# Antibody Fv swaps at the VapB2 interface

Target, antitoxin VapB2 from Mycobacterium tuberculosis: MSDVLIRDIPDDVLASLDAIAARLGLSRTEYIRRRLAQDAQTARVTVTAADLRRLRGAVAGLGDPELMRQAWR

Starting Fv: VH: QVQLVQSGAEVKKPGASVKVSCKASGYTFTYSLMHWVRQAPGQGLEWIGYILPKYGLIYYNQKFKNRVTMTRDTSTSTAYMELSRLRSEDTAVYYCARTPTSDDDTVVMKIIWGQGTTLTVSS VL: DIQMTQSPSSLSASVGDRVTITCKASQSLDLLGIEALNWYQQKPGKAPKLLIYAASNLQSGVPSRFSGSGSGTDFTLTISPVQAEDFATYYCQQSVTDPITFGAGTKLELK

Co-folded model of the target and the binder:
């Protein structure tokens, strides 16, 4: 297990993460850990550079971080 | 001994406003998500919204948009919910409820409810 | 909004019975490996009391005769054996997304 320090996160983003985590019965850290694990799982889908270019042309917003979208709700 | 103590019963006429208070003790007020929930007589539970007191982040249920205002006073550990343009349908018991927040790995799902504040809206 | 449908709306039981209350969500309550579904007990004139969180986790101080199960959209609360003090109304509640929503409730009446 490794630790990562992320600096300069805006207070409104932290507040949103705290609210979402609390709603799920999680700490902020555990919520983030689960989001990172899910993002890594999603990244295992085999996507070539050509596939990604085609997909971006068809679906705007690919790569929009789901965590950030959740945090702004 | 986390406690949420709410203000007393209110009787209002249609068109008036009401402000209910919820005073917290036994925990650090800013390490919480404070919900407001109501229950009409003989009916189920309806969520109104929440406030995160540390930052003042608020989410209102869209059903109450433009009629509800949630505030807090961190110096007195008190949350407030104000409902305006009251209707007879707003007759209900109004509860505050606290869900803890944590910024470390210590996870606690411990939801504590206030005793409720009865609001009667009648002509 | 996620709609929560409880059944039955009421039931009668004797002390010692096994009862099951169901809750169906209009969309999956699975988020990040958590089934974000809570069960509450409410007695007349009292605030709700949390029984079960995350579908199956028994809240501290709640008797082990209460249990929860289910995933996705289908959840159950089981009381076995029913005791006299279990006369109450039971609510399911989702916390996967805002607005937080509750089932309409199930009233358990002792025979």
């Amino acid at each position: 297990m490794s630790d990562v320090l992320i600096r300069d996160i805006p207070d409104d983003v932290l507040a949103s993460l705290d609210a979402i985590a609390a709603r799920l019965g999680l700490s902020r850290t555990e919520y983030i850990r689960r989001r990172l694990a899910q993002d890594a799982q999603t990244a295992r889908v085999t996507v070539t550079a050509a596939d990604l270019r085609r997909l971006r042309g068809a679906v705007a917003g690919l790569g929009d971080p789901e965590l950030m979208r959740q945090a702004w709700r | 001994q986390v406690q949420l103590v709410q203000s007393g019963a209110e009787v209002k006429k249609p068109g008036a406003s009401v402000k209910v208070s919820c005073k917290a003790s036994g925990y650090t007020f800013t390490y919480s998500l404070m919900h407001w929930v109501r229950q009409a007589p003989g009916q189920g539970l309806e969520w109104i919204g929440y406030i995160l007191p540390k930052y003042g982040l608020i989410y209102y249920n869209q059903k109450f948009k433009n009629r509800v205002t949630m505030t807090r006073d961190t110096s007195t550990s008190t949350a407030y919910m104000e409902l305006s343009r009251l209707r007879s349908e707003d007759t209900a018991v109004y509860y505050c409820a606290r869900t803890p927040t944590s910024d470390d790995d210590t996870v606690v799902m411990k939801i504590i409810w206030g005793q409720g504040t009865t609001l009667t809206v009648s002509s | 909004d996620i709609q929560m449908t409880q059944s039955p709306s009421s039931l009668s039981a004797s002390v010692g019975d096994r009862v099951t209350i169901t809750c169906k969500a209009s969309q999956s309550l699975d988020l990040l490996g958590i089934e974000a579904l809570n069960w509450y007990q409410q007695k007349p004139g009292k605030a709700p009391k949390l029984l079960i969180y995350a579908a199956s986790n028994l809240q501290s101080g709640v008797p082990s005769r209460f249990s929860g199960s289910g995933s996705g959209t289908d959840f159950t609360l089981t009381i076995s054996p029913v005791q006299a003090e279990d006369f109450a109304t039971y609510y399911c509640q989702q916390s996967v997304t805002d607005p937080i929503t509750f089932g309409a409730g199930t009233k358990l009446e002792l025979k």

Numbering is sequential along each chain and follows no antibody scheme. All structures and binding outcomes here are computed, and none is measured.

The site covers a target helix from D11 to L24, a turn at G25, L26 and S27, and a second helix from R28 to Q38. Heavy-chain CDR-H1 and CDR-H2 lie against the first helix, while CDR-H3 follows the turn. The light chain meets target R23 through CDR-L3, and a patch spanning target L24, L26 and the second helix through CDR-L1.

Each mutant is built on the current lead, initially the starting Fv, and compared with it.

## CDR-H3 at the turn

The short version for heavy-chain V107->I: likely no change in predicted binding. Isoleucine rests on target L26 and S27 just as valine does, so the extra carbon seems to fit without adding much. Valine stays.

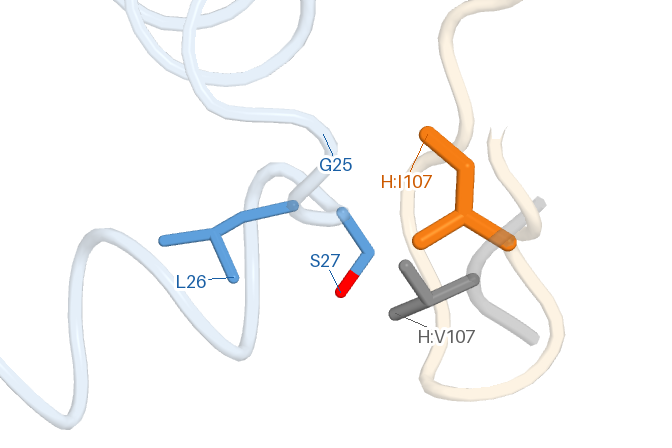
Heavy-chain V107->I, with the old side chain in gray, the new one in orange, and target G25, L26 and S27 in blue. These views use one predicted model apiece and draw its polar contacts as dashes; the text counts only contacts that most of the models share.

For heavy-chain S102->P, the predicted effect on binding is neutral. Serine touches target S27 and shares a backbone hydrogen bond with target R28. Proline, which has no amide hydrogen, loses that bond but spreads over target G25, L26 and S27. The wider packing may offset the loss. The swap is not kept.

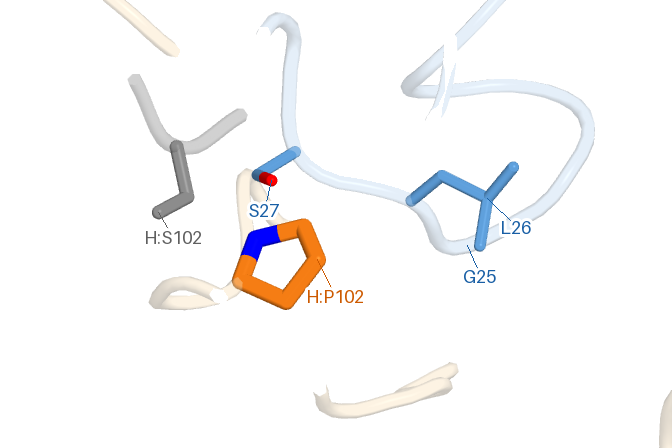
Heavy-chain S102->P beside target G25, L26 and S27, with the old binder overlaid on the new pose.

With heavy-chain T99->Q, computed binding comes out about equal to the current lead. Glutamine keeps threonine's contact with target A22, hydrogen-bonds to that residue's backbone and reaches target R23. Heavy-chain L33 meanwhile leaves target A22, so contacts may simply be traded. Threonine stays.

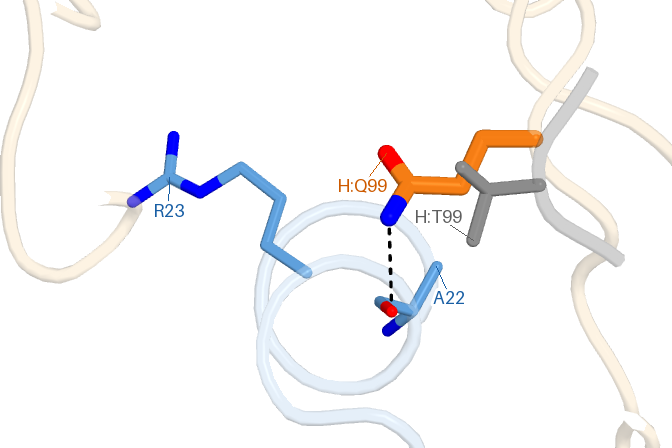
Heavy-chain T99->Q beside target A22 and R23.

## Light-chain loops and the heavy-chain contacts alongside

After heavy-chain V108->T + light-chain S95->I, modelled binding moves downward. The mutant cannot be placed reliably, so only the old contacts offer clues. Heavy-chain V108 has no persistent target contact, whereas light-chain S95 lies against target R23 and hydrogen-bonds with it through both backbone and side chain. Losing the serine hydroxyl is a plausible cause, but the swaps are not separated. Both are dropped.

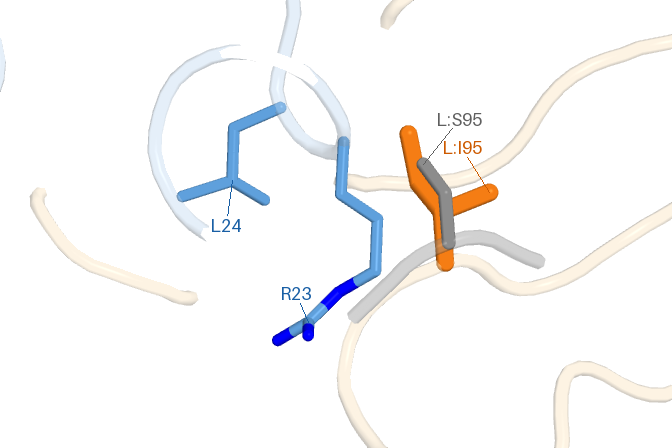
Light-chain S95->I beside target R23 and L24.

Mutant light-chain L32->D is predicted to lower affinity. Leucine nestles among target Y31, R34, R35 and Q38, with a backbone hydrogen bond to R34. The aspartate's position is uncertain. Although the arginines might seem to invite an acid, their aliphatic stems and the tyrosine ring probably suit a nonpolar partner. Leucine stays.

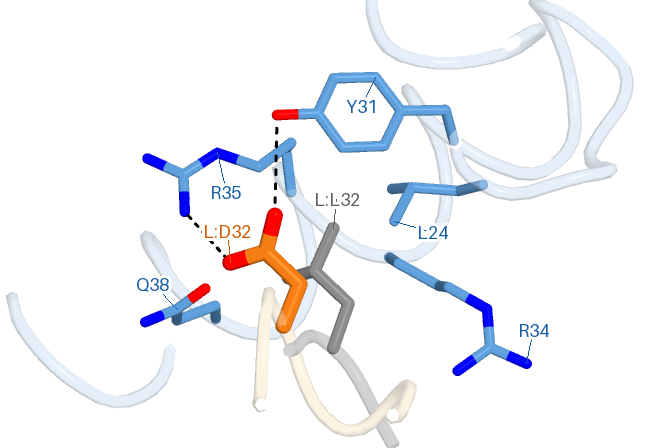
Light-chain L32->D beside target L24, Y31, R34, R35 and Q38.

Set against the current lead, heavy-chain D103->T is judged equivalent in predicted binding. Both residues hydrogen-bond to target T29 through their backbone, which may explain why the charge matters little here. Aspartate is retained.

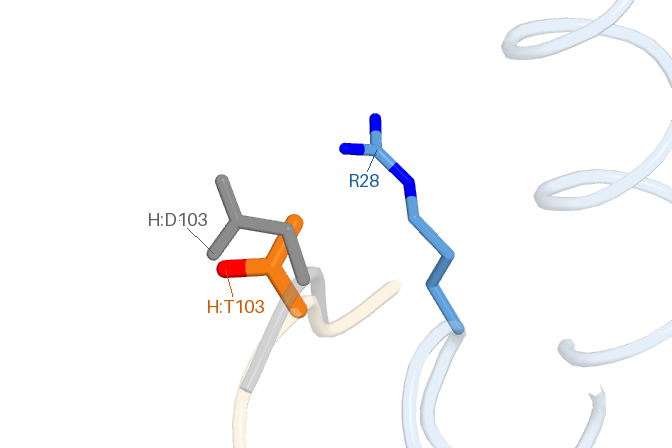
Heavy-chain D103->T beside target R28.

The short version for heavy-chain Y50->F + light-chain I34->E: much worse binding is expected. No dependable pose emerges. In the current lead, heavy-chain Y50 covers target A19, and light-chain I34 sits against target L26 and R34. A charge beside that leucine could be costly, as could losing the tyrosine hydroxyl. The pair cannot distinguish these explanations and is discarded.

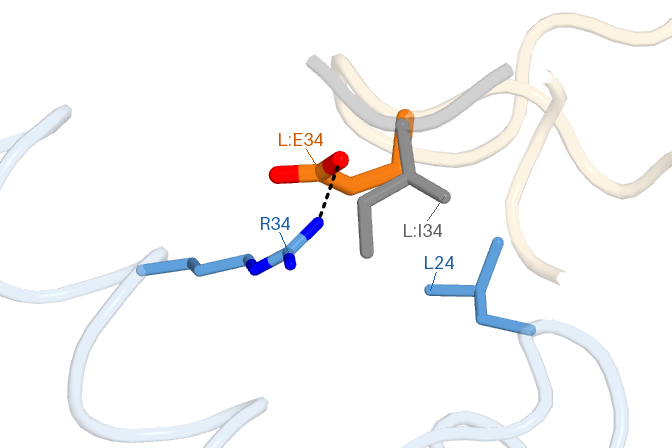
Light-chain I34->E beside target L24 and R34, with the old binder overlaid on the new pose.

For light-chain S95->T, the predicted effect on binding is favorable. Threonine preserves serine's packing and hydrogen bonds with target R23. Elsewhere, heavy-chain Y55 gains a hydrogen bond to target R28 and light-chain I34 reaches target L24, while heavy-chain T99 leaves target A22. Threonine branches like the earlier isoleucine but keeps a hydroxyl, suggesting that a little bulk helps if the hydrogen bonding survives. This mutant becomes the current lead.

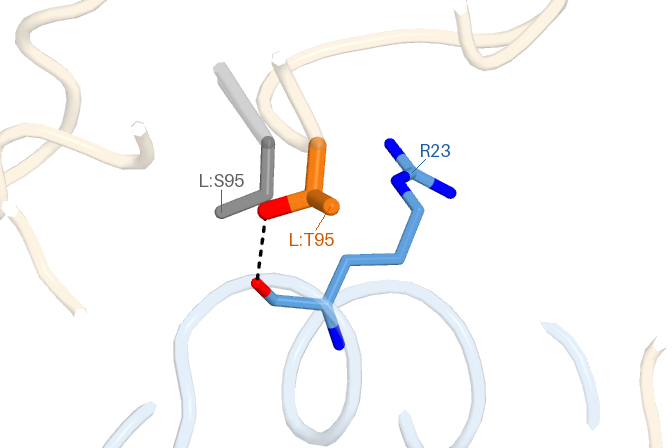
Light-chain S95->T beside target R23.

## CDR-H3 and CDR-H2 along the helices

After heavy-chain D103->W, modelled binding falls. Tryptophan leans on target R28, but the backbone bond to target T29 disappears, as do hydrogen bonds from heavy-chain Y50 to target R23 and heavy-chain Y55 to target R28. Since threonine is tolerated here, bulk is a likelier problem than lost charge. The swap is dropped.

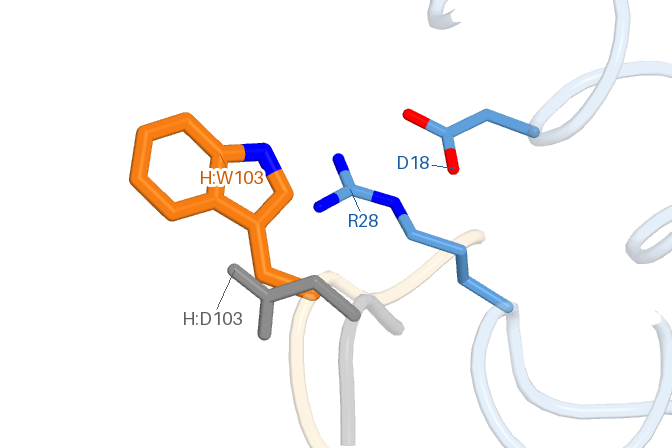
Heavy-chain D103->W beside target D18 and R28.

Mutant heavy-chain Y55->T is computed to be affinity-lowering. Tyrosine spans target D11, L14 and A15 and hydrogen-bonds to target R28. Threonine keeps only the A15 contact and appears too short to bridge the two helices. Tyrosine stays.

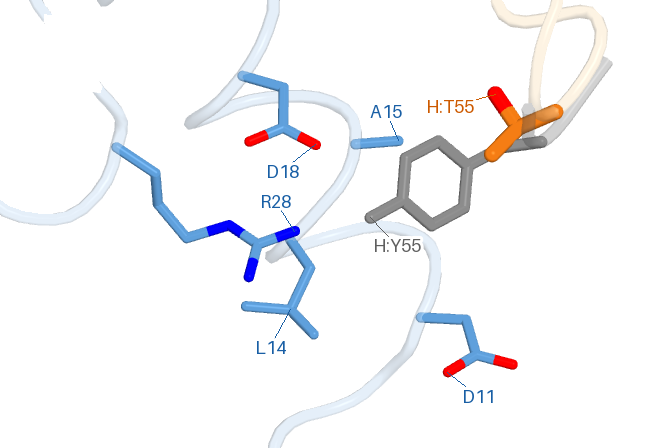
Heavy-chain Y55->T beside target D11, L14, A15, D18 and R28.

Compared with the current lead, heavy-chain D105->P is judged worse in predicted binding. Aspartate forms a salt bridge with target R33, though it also sits near the like-charged target E30. Proline makes no lasting contact, and the bonds to target R28 from heavy-chain Y55 and the heavy-chain S102 backbone are lost. The cost may come from constraining the loop as well as from removing the bridge. Aspartate stays.

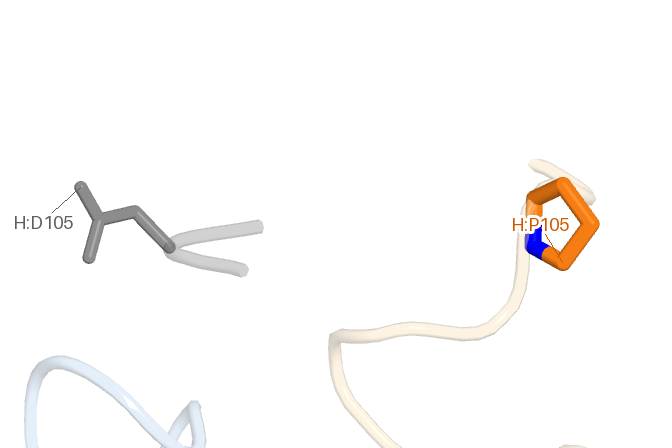
Heavy-chain D105->P, with the old binder overlaid on the new pose and no target residue near enough to draw.

With heavy-chain L57->Y, predicted binding comes out stronger. Leucine touches only target A15, while tyrosine extends to target S16, and these small residues plausibly leave room for a flat ring. Heavy-chain D103 also gains a salt bridge and a backbone bond with target R28, despite nearing the acidic target D18. Heavy-chain D105 loses both its bridge to target R33 and its proximity to target E30, so that bridge looks dispensable. This mutant is now the current lead.

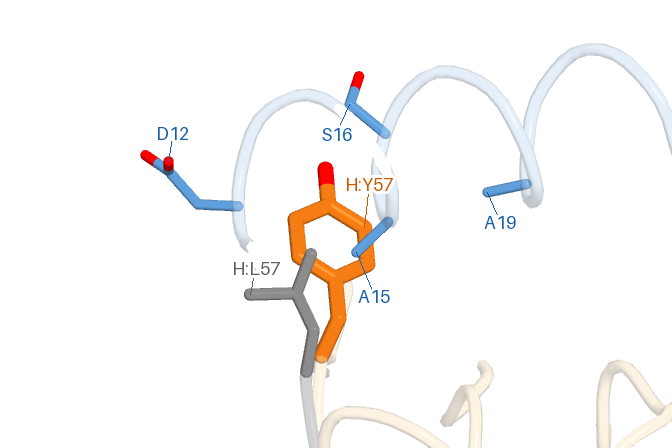
Heavy-chain L57->Y beside target D12, A15, S16 and A19.

## Around target R23 and L24

For light-chain D30->Y + light-chain D98->L, the model moves binding upward. Light-chain position 30 has no stable target contact before or after. Light-chain L98 gives up aspartate's salt bridge to target R23 but still lies against it, and heavy-chain Y50 now presses on that arginine too. Nonpolar cover for the arginine stem may help, but the contacts do not clearly explain the gain, and neither swap can be credited alone. Both are carried forward.

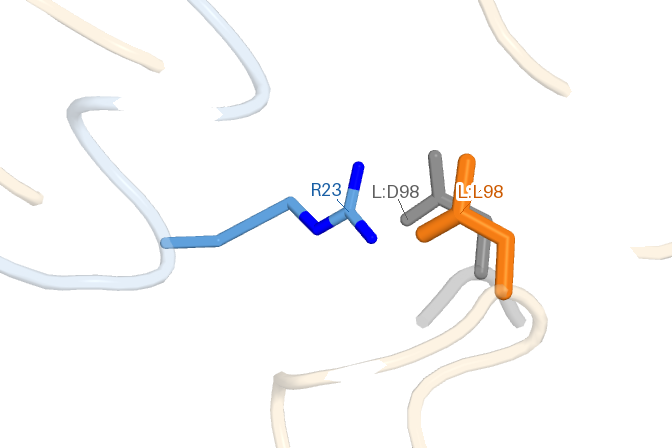
Light-chain D98->L beside target R23.

Mutant heavy-chain L33->M + light-chain L98->I is predicted to preserve affinity. Methionine covers target A19 and A22 as leucine does, and isoleucine remains against target R23. Similar nonpolar side chains seem to serve equally well, at least together. The current lead is unchanged.

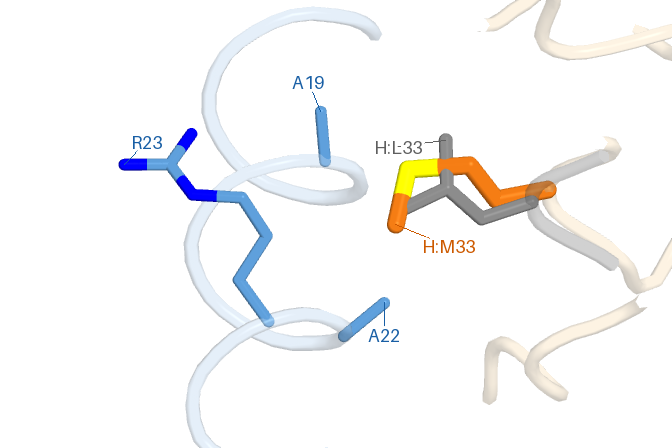
Heavy-chain L33->M beside target A19, A22 and R23.

Set against the current lead, light-chain A36->F is judged far worse in computed binding. Alanine only grazes target L24, whereas phenylalanine presses against target L24 and L26. Other contacts rearrange: some form, but heavy-chain Y50 loses its hydrogen bond and packing with target R23, and heavy-chain L52 leaves target D18. The ring may wedge the target out of its preferred position. Alanine stays.

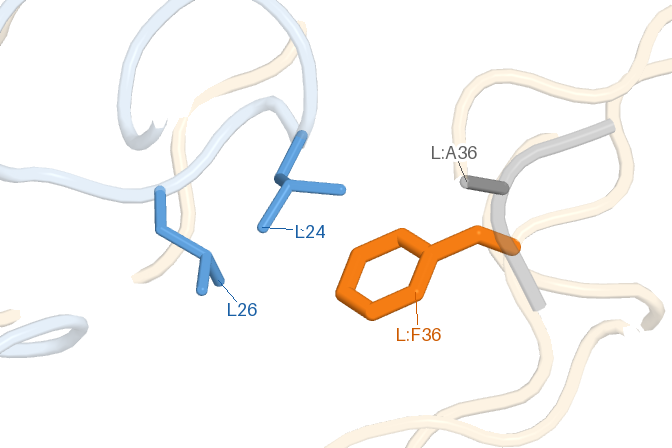
Light-chain A36->F beside target L24 and L26.

## The whole interface

The best design carries heavy-chain L57->Y + light-chain D30->Y + light-chain S95->T + light-chain D98->L. It is predicted to bind far better than the starting Fv, with moderate confidence in the modelled interface.

Final Fv: VH: QVQLVQSGAEVKKPGASVKVSCKASGYTFTYSLMHWVRQAPGQGLEWIGYILPKYGYIYYNQKFKNRVTMTRDTSTSTAYMELSRLRSEDTAVYYCARTPTSDDDTVVMKIIWGQGTTLTVSS VL: DIQMTQSPSSLSASVGDRVTITCKASQSLYLLGIEALNWYQQKPGKAPKLLIYAASNLQSGVPSRFSGSGSGTDFTLTISPVQAEDFATYYCQQTVTLPITFGAGTKLELK

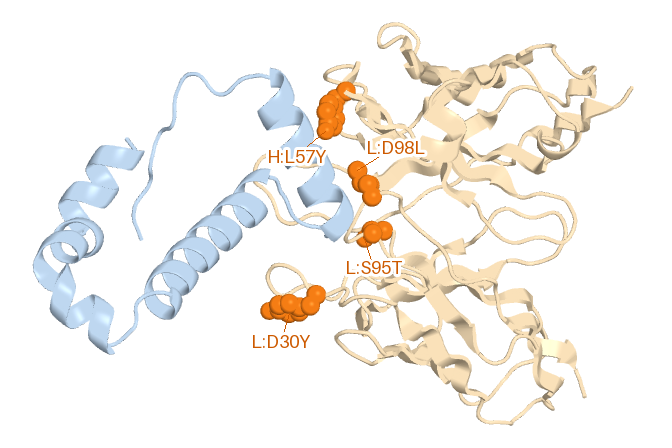
The final complex, with the target in pale blue, the binder in pale orange and side chains that differ from the start as orange spheres.

Along the first target helix, the predictions favor broad side chains over its small residues: tyrosines at heavy-chain 55 and 57, and a nonpolar residue at heavy-chain 33. Around target R23, they favor threonine at light-chain 95. Heavy-chain Y50 and an aliphatic residue at light-chain 98 complete that site, though the evidence for these, and for heavy-chain 33, comes from paired swaps.

CDR-L1 appears to need nonpolar residues at light-chain 32 and probably 34, with a small one at light-chain 36. CDR-H3 holds the turn through backbone hydrogen bonds and packing, and it tolerates several swaps without gain. The predictions argue against acids on the CDR-L1 contact patch, a short residue at heavy-chain 55, proline at heavy-chain 105, and large rings at heavy-chain 103 or light-chain 36.